Designing an antibody against a DUF4248 protein

A glutamate one residue from the end of the target sequence lies in a loop between a glycine and a proline, with aromatic side chains from nearby helices for neighbours. The target is a DUF4248 domain-containing protein from Bacteroidaceae, and the binder is an antibody Fv. All structures and binding effects here are inferred by computation, not measured.

The target sequence: MIVDEEKFVIKAYLKADLARLYSPNLPAGYAMCKLRSWIRRNKELHAHMYEGGEGKGDHSYTRRQVRLIFEYLGEP

The starting heavy and light chains: VH: QVQLQQPGAELVKPGASVKLSCKASGYTFTFYFINWVKQRPGQGLEWIGNIKPIPLITNYNEKFKRKATLTVDTSSSTAYMQLSSLTSDDSAVYYCVRLSLSRPGSIYWGQGTLVTVSA VL: DIVMTQAAPSVSVTPGESVSISCRSSKSVLSESLGNSLYWFLQRPGQSPQLLIYRISNRFSGVPDRFSGSGSGTAFTLRISRVEAEDVGVYYCLQNYFQRFTFGAGTKLELK

Predicted starting complex, target first:
């Protein structure tokens, strides 16, 4: 059986967890601020982030949002 | 094929600085972190830090924060680590390493640069 | 910080026999949201480390099936069956999520 490695990693994440993958030495709040800033500065990524009805106050990024983040910002 | 090319050796004097290079090929340079790892002779592996070109992100092991400076040149797909104020404790092999989360079996090590600090 | 502990600095094994190498983390490296971050490497004399096992138990392409990884939470094991002379070297565990890239101190495999 071949497991799709991309599907294992492209999934929903707590926003704090994903942010700390990019910035592992920062406190979760600061890491989240940095990730939000990188998303906002990428205009094409930002334009698509909430098209699935996701809330800006949600605690998690959905699988759809995570795919976009990795596609535009690269992997943590 | 992913490759990370490093010069084989650098001979430097105490108190000087050295800038080590890691030239990447075979993948999209800007999408991945490059990690730097130190190994003194007969010793284990120590993480120094990492750098992602775009967005530019650096993370340092606190132990090395005043010793190492990580930079990239995206036009040449090259990562650099500068080591400052060299002492004999800095004599080691230094590796660059690329790891991918979406392809976690896809981890690549450079061949390492042997830095020798000699009076 | 996560500390990765390989309690045995070396192990000795008779060729053809099996050996296990242990690695323990000071915090869990498993998370429902993050997945697994535990790797095993072999460094043969004079070479760069080479990947054996990723995500605790998955063999990297080209690694013989006599290498297997297991574990959960904070305790991990690399098992090598039918040990051969080319297996000699230092084995490292590595964790890579939420903490800096953290290695165990290594376990040297020697033949009797």
């Amino acid at each position: 059986m071949i497991v799709d490695e991309e599907k294992f990693v492209i999934k929903a994440y707590l926003k704090a967890d994903l942010a700390r993958l990019y910035s592992p030495n920062l406190p979760a709040g600061y890491a989240m601020c940095k990730l939000r800033s990188w998303i906002r500065r990428n205009k094409e990524l930002h334009a698509h982030m909430y098209e699935g009805g996701e809330g800006k106050g949600d605690h998690s990024y959905t699988r759809r949002q995570v795919r976009l983040i990795f596609e535009y910002l690269g992997e943590p | 094929q992913v490759q990370l090319q490093q010069p084989g050796a650098e001979l430097v004097k105490p108190g000087a600085s050295v800038k080590l290079s890691c030239k990447a090929s075979g993948y999209t340079f800007t999408f991945y972190f490059i990690n730097w790892v130190k190994q003194r002779p007969g010793q284990g592996l120590e993480w120094i830090g990492n750098i992602k070109p775009i967005p530019l992100i650096t993370n340092y092991n606190e132990k090395f924060k005043r010793k190492a400076t990580l930079t990239v040149d995206t036009s040449s797909s090259t990562a650099y680590m500068q080591l400052s104020s060299l002492t004999s404790d800095d004599s080691a092999v230094y590796y660059c390493v690329r790891l991918s989360l979406s392809r976690p079996g896809s981890i690549y090590w450079g061949q390492g640069t042997l830095v020798t600090v000699s009076a | 910080d996560i500390v990765m502990t390989q309690a045995a600095p070396s192990v000795s094994v008779t060729p053809g026999e099996s050996v296990s190498i242990s690695c323990r983390s000071s915090k869990s490296v498993l998370s429902e949201s993050l997945g697994n971050s535990l790797y095993w490497f072999l460094q043969r004399p004079g070479q760069s480390p080479q990947l054996l096992i990723y995500r605790i138990s998955n063999r990297f392409s080209g690694v013989p099936d006599r290498f297997s990884g297991s574990g959960s939470g904070t305790a991990f094991t690399l098992r090598i069956s039918r040990v051969e002379a080319e297996d000699v070297g230092v084995y490292y565990c590595l964790q890579n999520y939420f903490q800096r890239f953290t290695f165990g101190a290594g376990t040297k495999l020697e033949l009797k």

Numbering is sequential along each chain. Antibody residues are marked heavy or light, and all others belong to the target. Each mutant is built on the running best, initially the starting design, and its mutations are kept only if it takes over that role.

What happens with leucine in place of heavy Ile54 (CDR-H2) and isoleucine in place of light Leu34 (CDR-L1)? Predicted affinity holds about level, and the running best stands. Either side chain at heavy 54 only grazes Leu73. Light 34 keeps Leu21 and trades Asp17 for Val9 and Tyr13, while light Phe98 also leaves Asp17. Both swaps preserve size and hydrophobicity, which probably explains the tolerance.

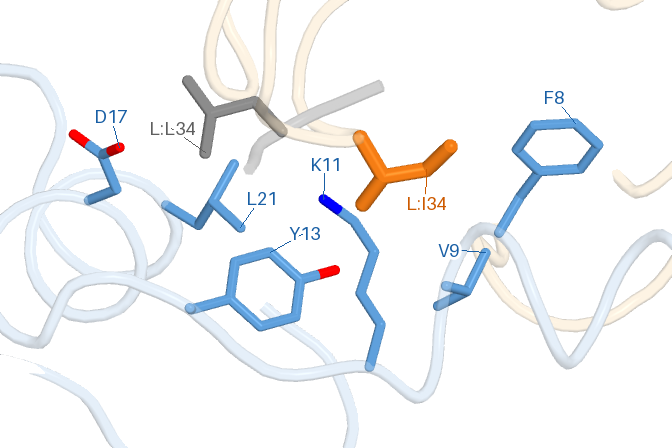
Isoleucine (orange) in place of light Leu34 (gray), with target residues including Val9, Tyr13, Asp17 and Leu21 in blue. These views use one predicted model apiece and draw its polar contacts as dashes; some don't hold up in repeat predictions, and the text doesn't count them.

How about phenylalanine in place of heavy Ser102 (CDR-H3) and valine in place of light Arg55 (CDR-L2)? The result is a predicted loss. The new ring lies against Tyr13, Phe70, Glu75 and Pro76, but the serine's hydrogen bonds to Glu75 disappear. Valine keeps neither the arginine's salt bridge to Glu5 nor its contact with Phe8. The added packing apparently cannot repay the lost polar contacts.

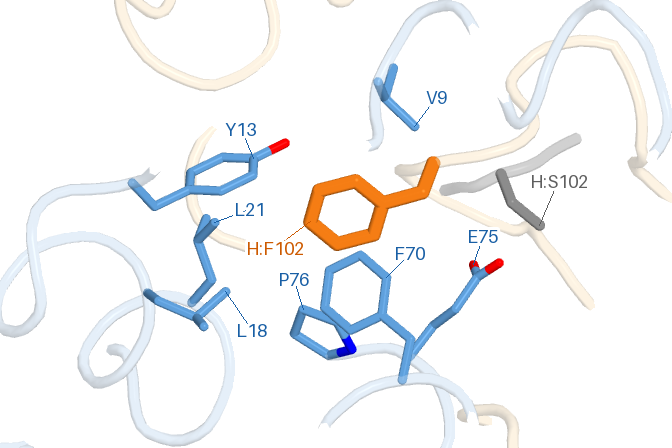
Phenylalanine in place of heavy Ser102, with target Tyr13, Phe70, Glu75 and Pro76.

What follows from leucine in place of heavy Phe31 and histidine in place of heavy Phe33, both in CDR-H1? Predicted affinity falls sharply, and no reliable complex emerges. Heavy Phe31 rested on Gly74 and shared a backbone hydrogen bond with Glu75, while heavy Phe33 met Tyr22 and Pro76. Smaller, more polar histidine may suit those rings poorly, though either mutation could be responsible.

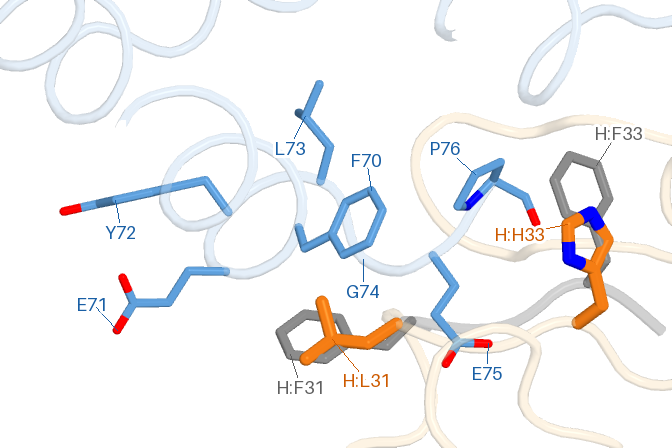
Leucine and histidine in place of heavy Phe31 and Phe33, with target Gly74, Glu75 and Pro76.

And leucine in place of heavy Phe31 with glutamate in place of heavy Phe33? This too brings a large predicted loss and an uncertain binding mode. A carboxylate would be an awkward partner for Tyr22 and Pro76, especially near acidic Glu75. Since both mutants share the leucine, its part remains unresolved.

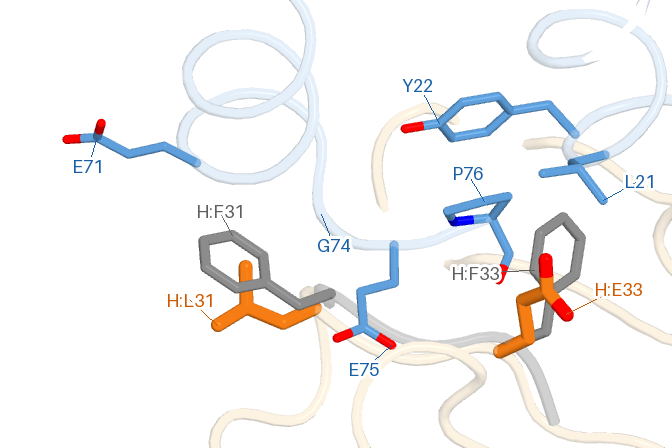
Leucine and glutamate in place of heavy Phe31 and Phe33, overlaid on the earlier pose with target Tyr22, Glu75 and Pro76.

What about glycine in place of both heavy Tyr32 (CDR-H1) and light Arg55? Predicted affinity drops steeply, leaving no dependable pose. Glycine can replace neither the tyrosine's packing against Glu75 nor the arginine's pairing with Glu5, and it may also loosen both loops.

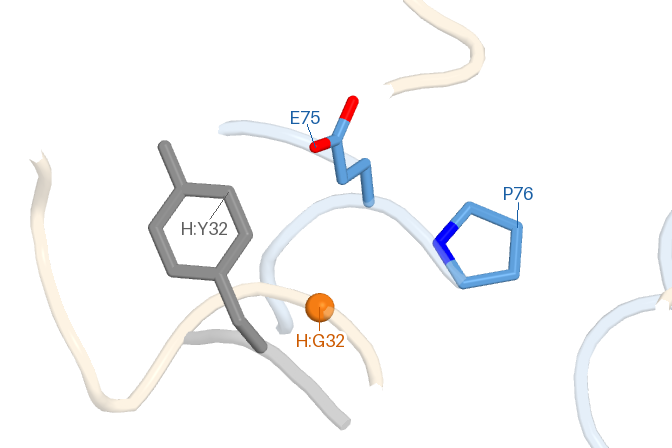
Glycine in place of heavy Tyr32, with target Glu75 and Pro76.

What comes of tyrosine in place of heavy Asn59 (CDR-H2) and tryptophan in place of light Tyr97 (CDR-L3)? The predicted loss is large, and the antibody cannot be placed with confidence. The asparagine hydrogen-bonded to the Tyr22 backbone and touched Pro24, a close fit that a ring could disrupt. Light Tyr97 had no lasting target contact, so any effect there may be indirect.

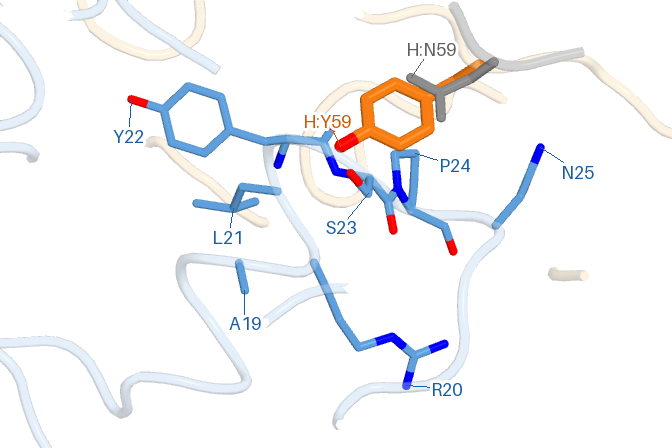
Tyrosine in place of heavy Asn59, overlaid on the earlier pose with target Tyr22, Ser23 and Pro24.

How does the design fare with phenylalanine in place of heavy Leu101 (CDR-H3) and asparagine in place of light Tyr54 (framework)? Predicted affinity rises, and this mutant becomes the running best. Heavy 101 keeps Pro76 and its backbone hydrogen bond to Glu75, and now also reaches Tyr13, Leu21 and Phe70. Light 54 lets go of Glu5.

The pose shifts, bringing light Gln99 onto Leu21 and light Arg100 onto Pro24, while light Arg55 leaves Glu5 and Phe8 and light Glu32 leaves Lys11. A better-filled hydrophobic pocket plausibly outweighs these losses, although the mutations are not tested separately.

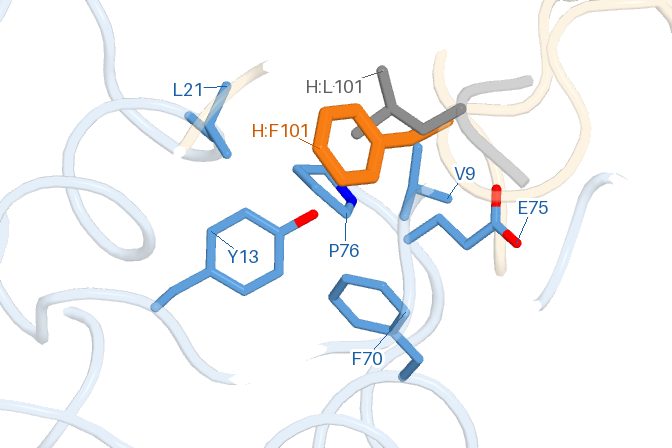
Phenylalanine in place of heavy Leu101, with target Tyr13, Leu21, Phe70 and Pro76.

What happens with tyrosine in place of heavy Ser100 and asparagine in place of heavy Pro104, both in CDR-H3? A large predicted loss follows. The pose moves, and the serine's hydrogen bond to Glu75 gives way to a glancing touch. The asparagine hydrogen-bonds to Glu5, where proline had no steady contact. Tyrosine may be too bulky here, and removing proline may relax the loop.

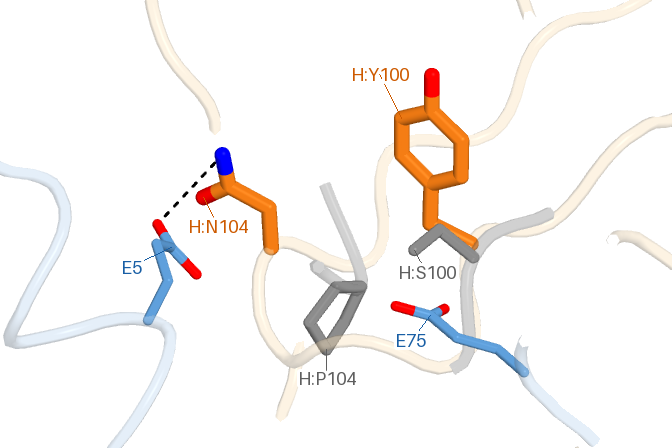
Tyrosine and asparagine in place of heavy Ser100 and Pro104, with target Glu5 and Glu75.

How about glutamate in place of heavy Ser100 and serine in place of heavy Phe101? Predicted affinity falls far, with no trustworthy pose. Glutamate would set a negative charge where a hydroxyl bonded to Glu75, and serine would leave the pocket by Tyr13, Leu21 and Phe70 largely empty. Either could be enough.

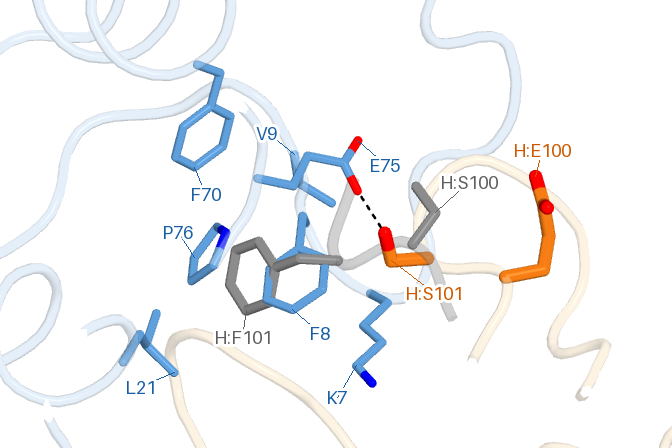
Glutamate and serine in place of heavy Ser100 and Phe101, with target Leu21, Phe70 and Glu75.

What follows from isoleucine in place of heavy Tyr32 and tyrosine in place of light Phe98 (CDR-L3)? The pair gives a large predicted loss. Isoleucine still touches Glu75, and light 98 keeps Arg20 and Leu21 but loses Asp17. More tellingly, the pose shifts and heavy Phe101 parts from Tyr13, Leu21 and Phe70, so the harm may come from unseating that ring.

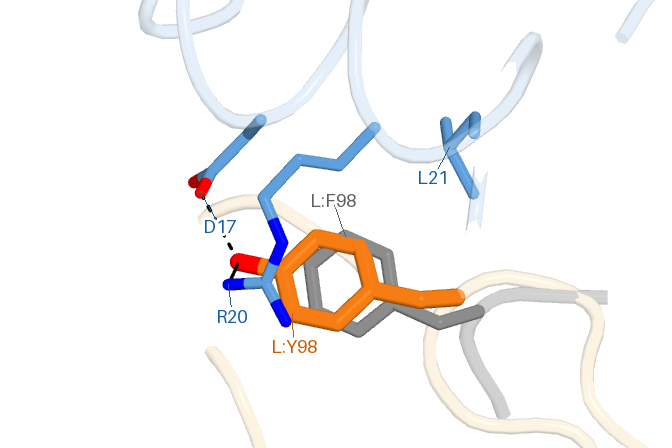
Tyrosine in place of light Phe98, with target Asp17, Arg20 and Leu21.

What about tryptophan in place of heavy Pro55 (CDR-H2) and methionine in place of heavy Phe101? Predicted affinity declines sharply, and the pose becomes uncertain. The compact proline sat against Trp38, where an indole may not fit. Methionine is hydrophobic but lacks the flat, rigid face that phenylalanine offered the pocket.

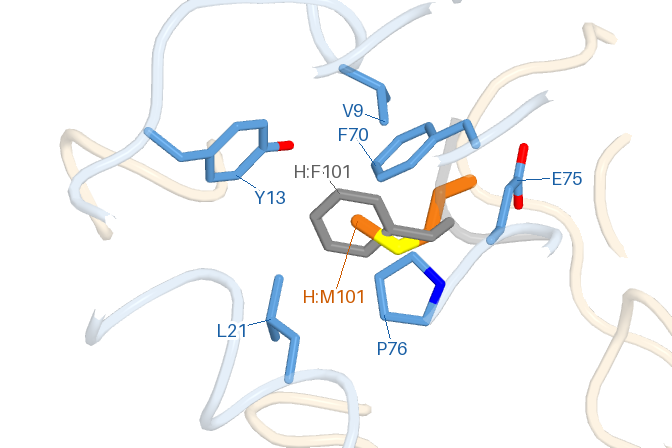
Methionine in place of heavy Phe101, with target Tyr13, Leu21, Phe70 and Pro76.

What comes of valine in place of heavy Tyr32 and phenylalanine in place of heavy Ile57 (CDR-H2)? The outcome is a large predicted loss without a convincing complex. Valine offers less surface to Glu75, and a ring may crowd the spot that isoleucine occupied against Tyr22 and Trp38.

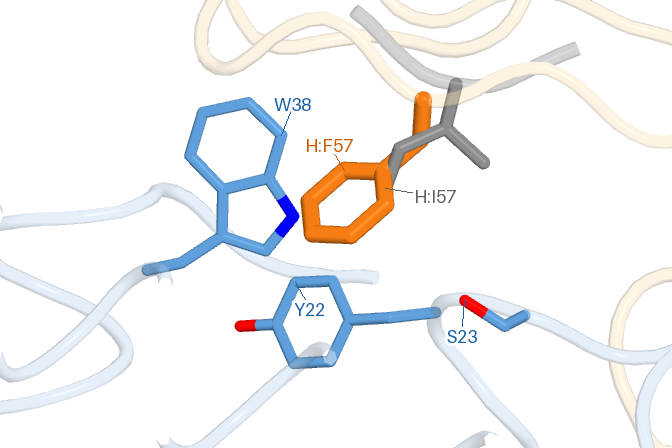
Phenylalanine in place of heavy Ile57, with target Tyr22, Ser23 and Trp38.

How does the design fare with leucine in place of heavy Phe101 and serine in place of heavy Pro104? Predicted affinity falls steeply. Restored leucine touches only Pro76, and the new serine merely brushes Glu5 and Glu6. Heavy Ser100 and Ser102 lose their hydrogen bonds to Glu75, despite added packing on Tyr22 and Leu73 elsewhere. The ring, the proline or both seem to hold CDR-H3 in position.

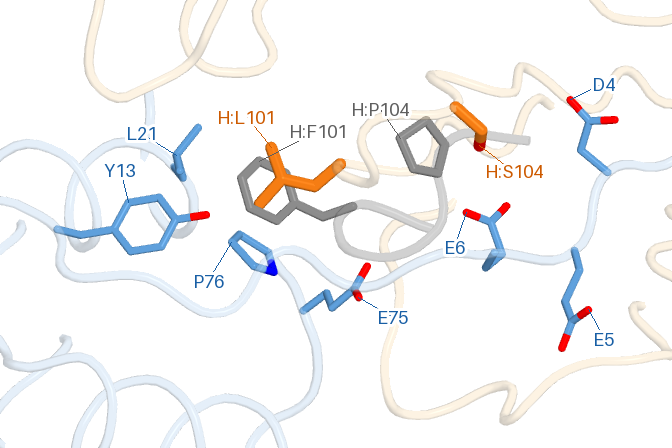
Leucine and serine in place of heavy Phe101 and Pro104, with target Glu5, Glu6, Tyr13 and Pro76.

What happens with leucine in place of heavy Phe31 and asparagine in place of heavy Gly105 (CDR-H3)? The result is a predicted gain and a new running best. Leucine preserves the Gly74 contact and the backbone bond to Glu75. Where glycine only skimmed Glu5, asparagine lies against Glu6 and hydrogen-bonds to it through both backbone and side chain. Heavy Phe33 and Asn59 regain Tyr22, and heavy Pro55 regains Leu73.

The Glu6 bonds are a plausible source of the gain, though the asparagine is not tested alone. Leucine's acceptance here also suggests that replacing heavy Phe33 drove the earlier CDR-H1 losses, albeit in a different background.

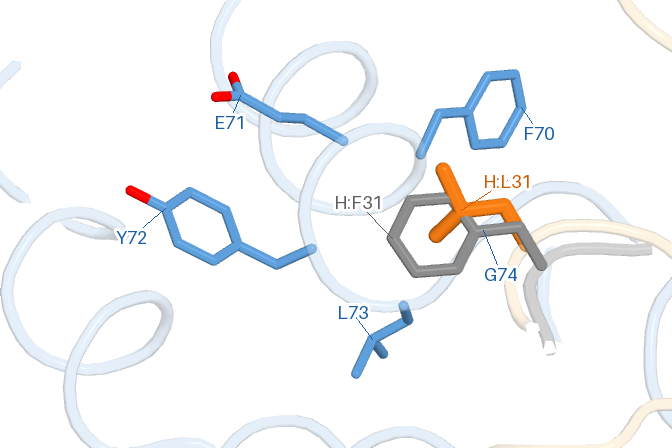
Leucine in place of heavy Phe31, with target Glu71, Leu73 and Gly74.

How about tryptophan in place of heavy Tyr32 and methionine in place of light Phe60 (CDR-L2)? A large predicted loss results. Tryptophan still meets Glu75, but methionine gives up the contact with Ile2. Heavy Ser100 and Phe101 lose their hydrogen bonds to Glu75, and the latter leaves Phe70, even as CDR-H3 forms backbone bonds with Pro76. The larger ring may disturb the fit around Glu75.

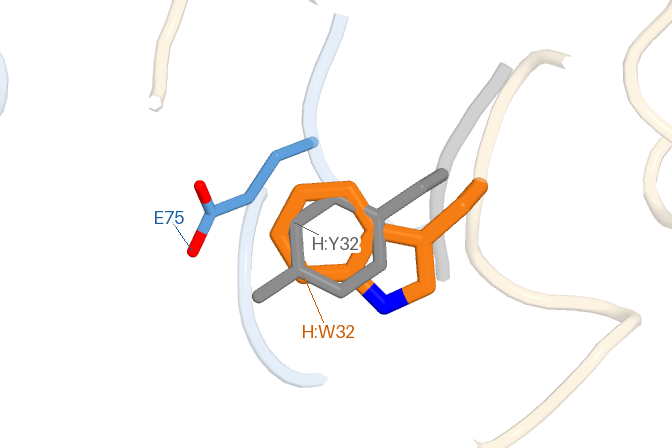
Tryptophan in place of heavy Tyr32, with target Glu75.

The best design overall carries heavy Leu31, Phe101 and Asn105 with light Asn54. It shows a large predicted gain over the start and a confidently modelled interface.

Its sequences: VH: QVQLQQPGAELVKPGASVKLSCKASGYTFTLYFINWVKQRPGQGLEWIGNIKPIPLITNYNEKFKRKATLTVDTSSSTAYMQLSSLTSDDSAVYYCVRLSFSRPNSIYWGQGTLVTVSA VL: DIVMTQAAPSVSVTPGESVSISCRSSKSVLSESLGNSLYWFLQRPGQSPQLLINRISNRFSGVPDRFSGSGSGTAFTLRISRVEAEDVGVYYCLQNYFQRFTFGAGTKLELK

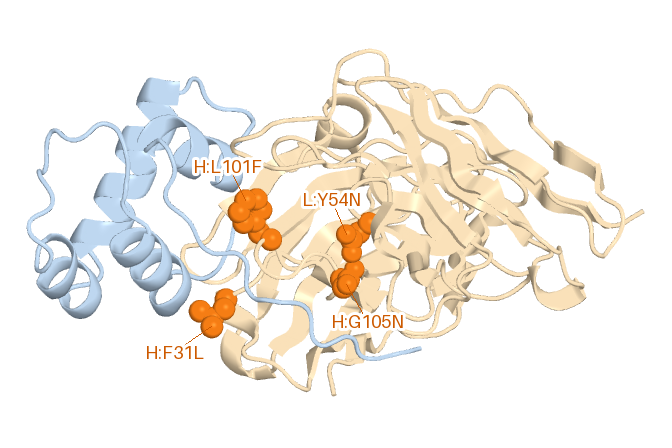
The final complex, with the target in pale blue, the antibody in pale orange and side chains that differ from the start as orange spheres.

The predictions favor a binder that surrounds Glu75 with small, neutral hydrogen-bond donors, as heavy Ser100 and Ser102 do, and seats an aromatic ring at heavy 101 among Tyr13, Leu21, Phe70 and Pro76. They also favor phenylalanine at heavy 33 against Tyr22, compact hydrophobic residues at heavy 55 and 57 against Trp38, and amides at heavy 59 and 105 for the Tyr22 backbone and Glu6. On the light chain, leucine or isoleucine at 34 and phenylalanine at 98 cover Leu21, while the Glu5 salt bridge appears dispensable once the pose shifts.

The predictions disfavor bulk at heavy 100 and 102 or in CDR-H2, negative charge near Glu75, and replacing heavy Tyr32, Phe33, Phe101 or Pro104. Because all mutations come in pairs, each single-position preference remains an inference.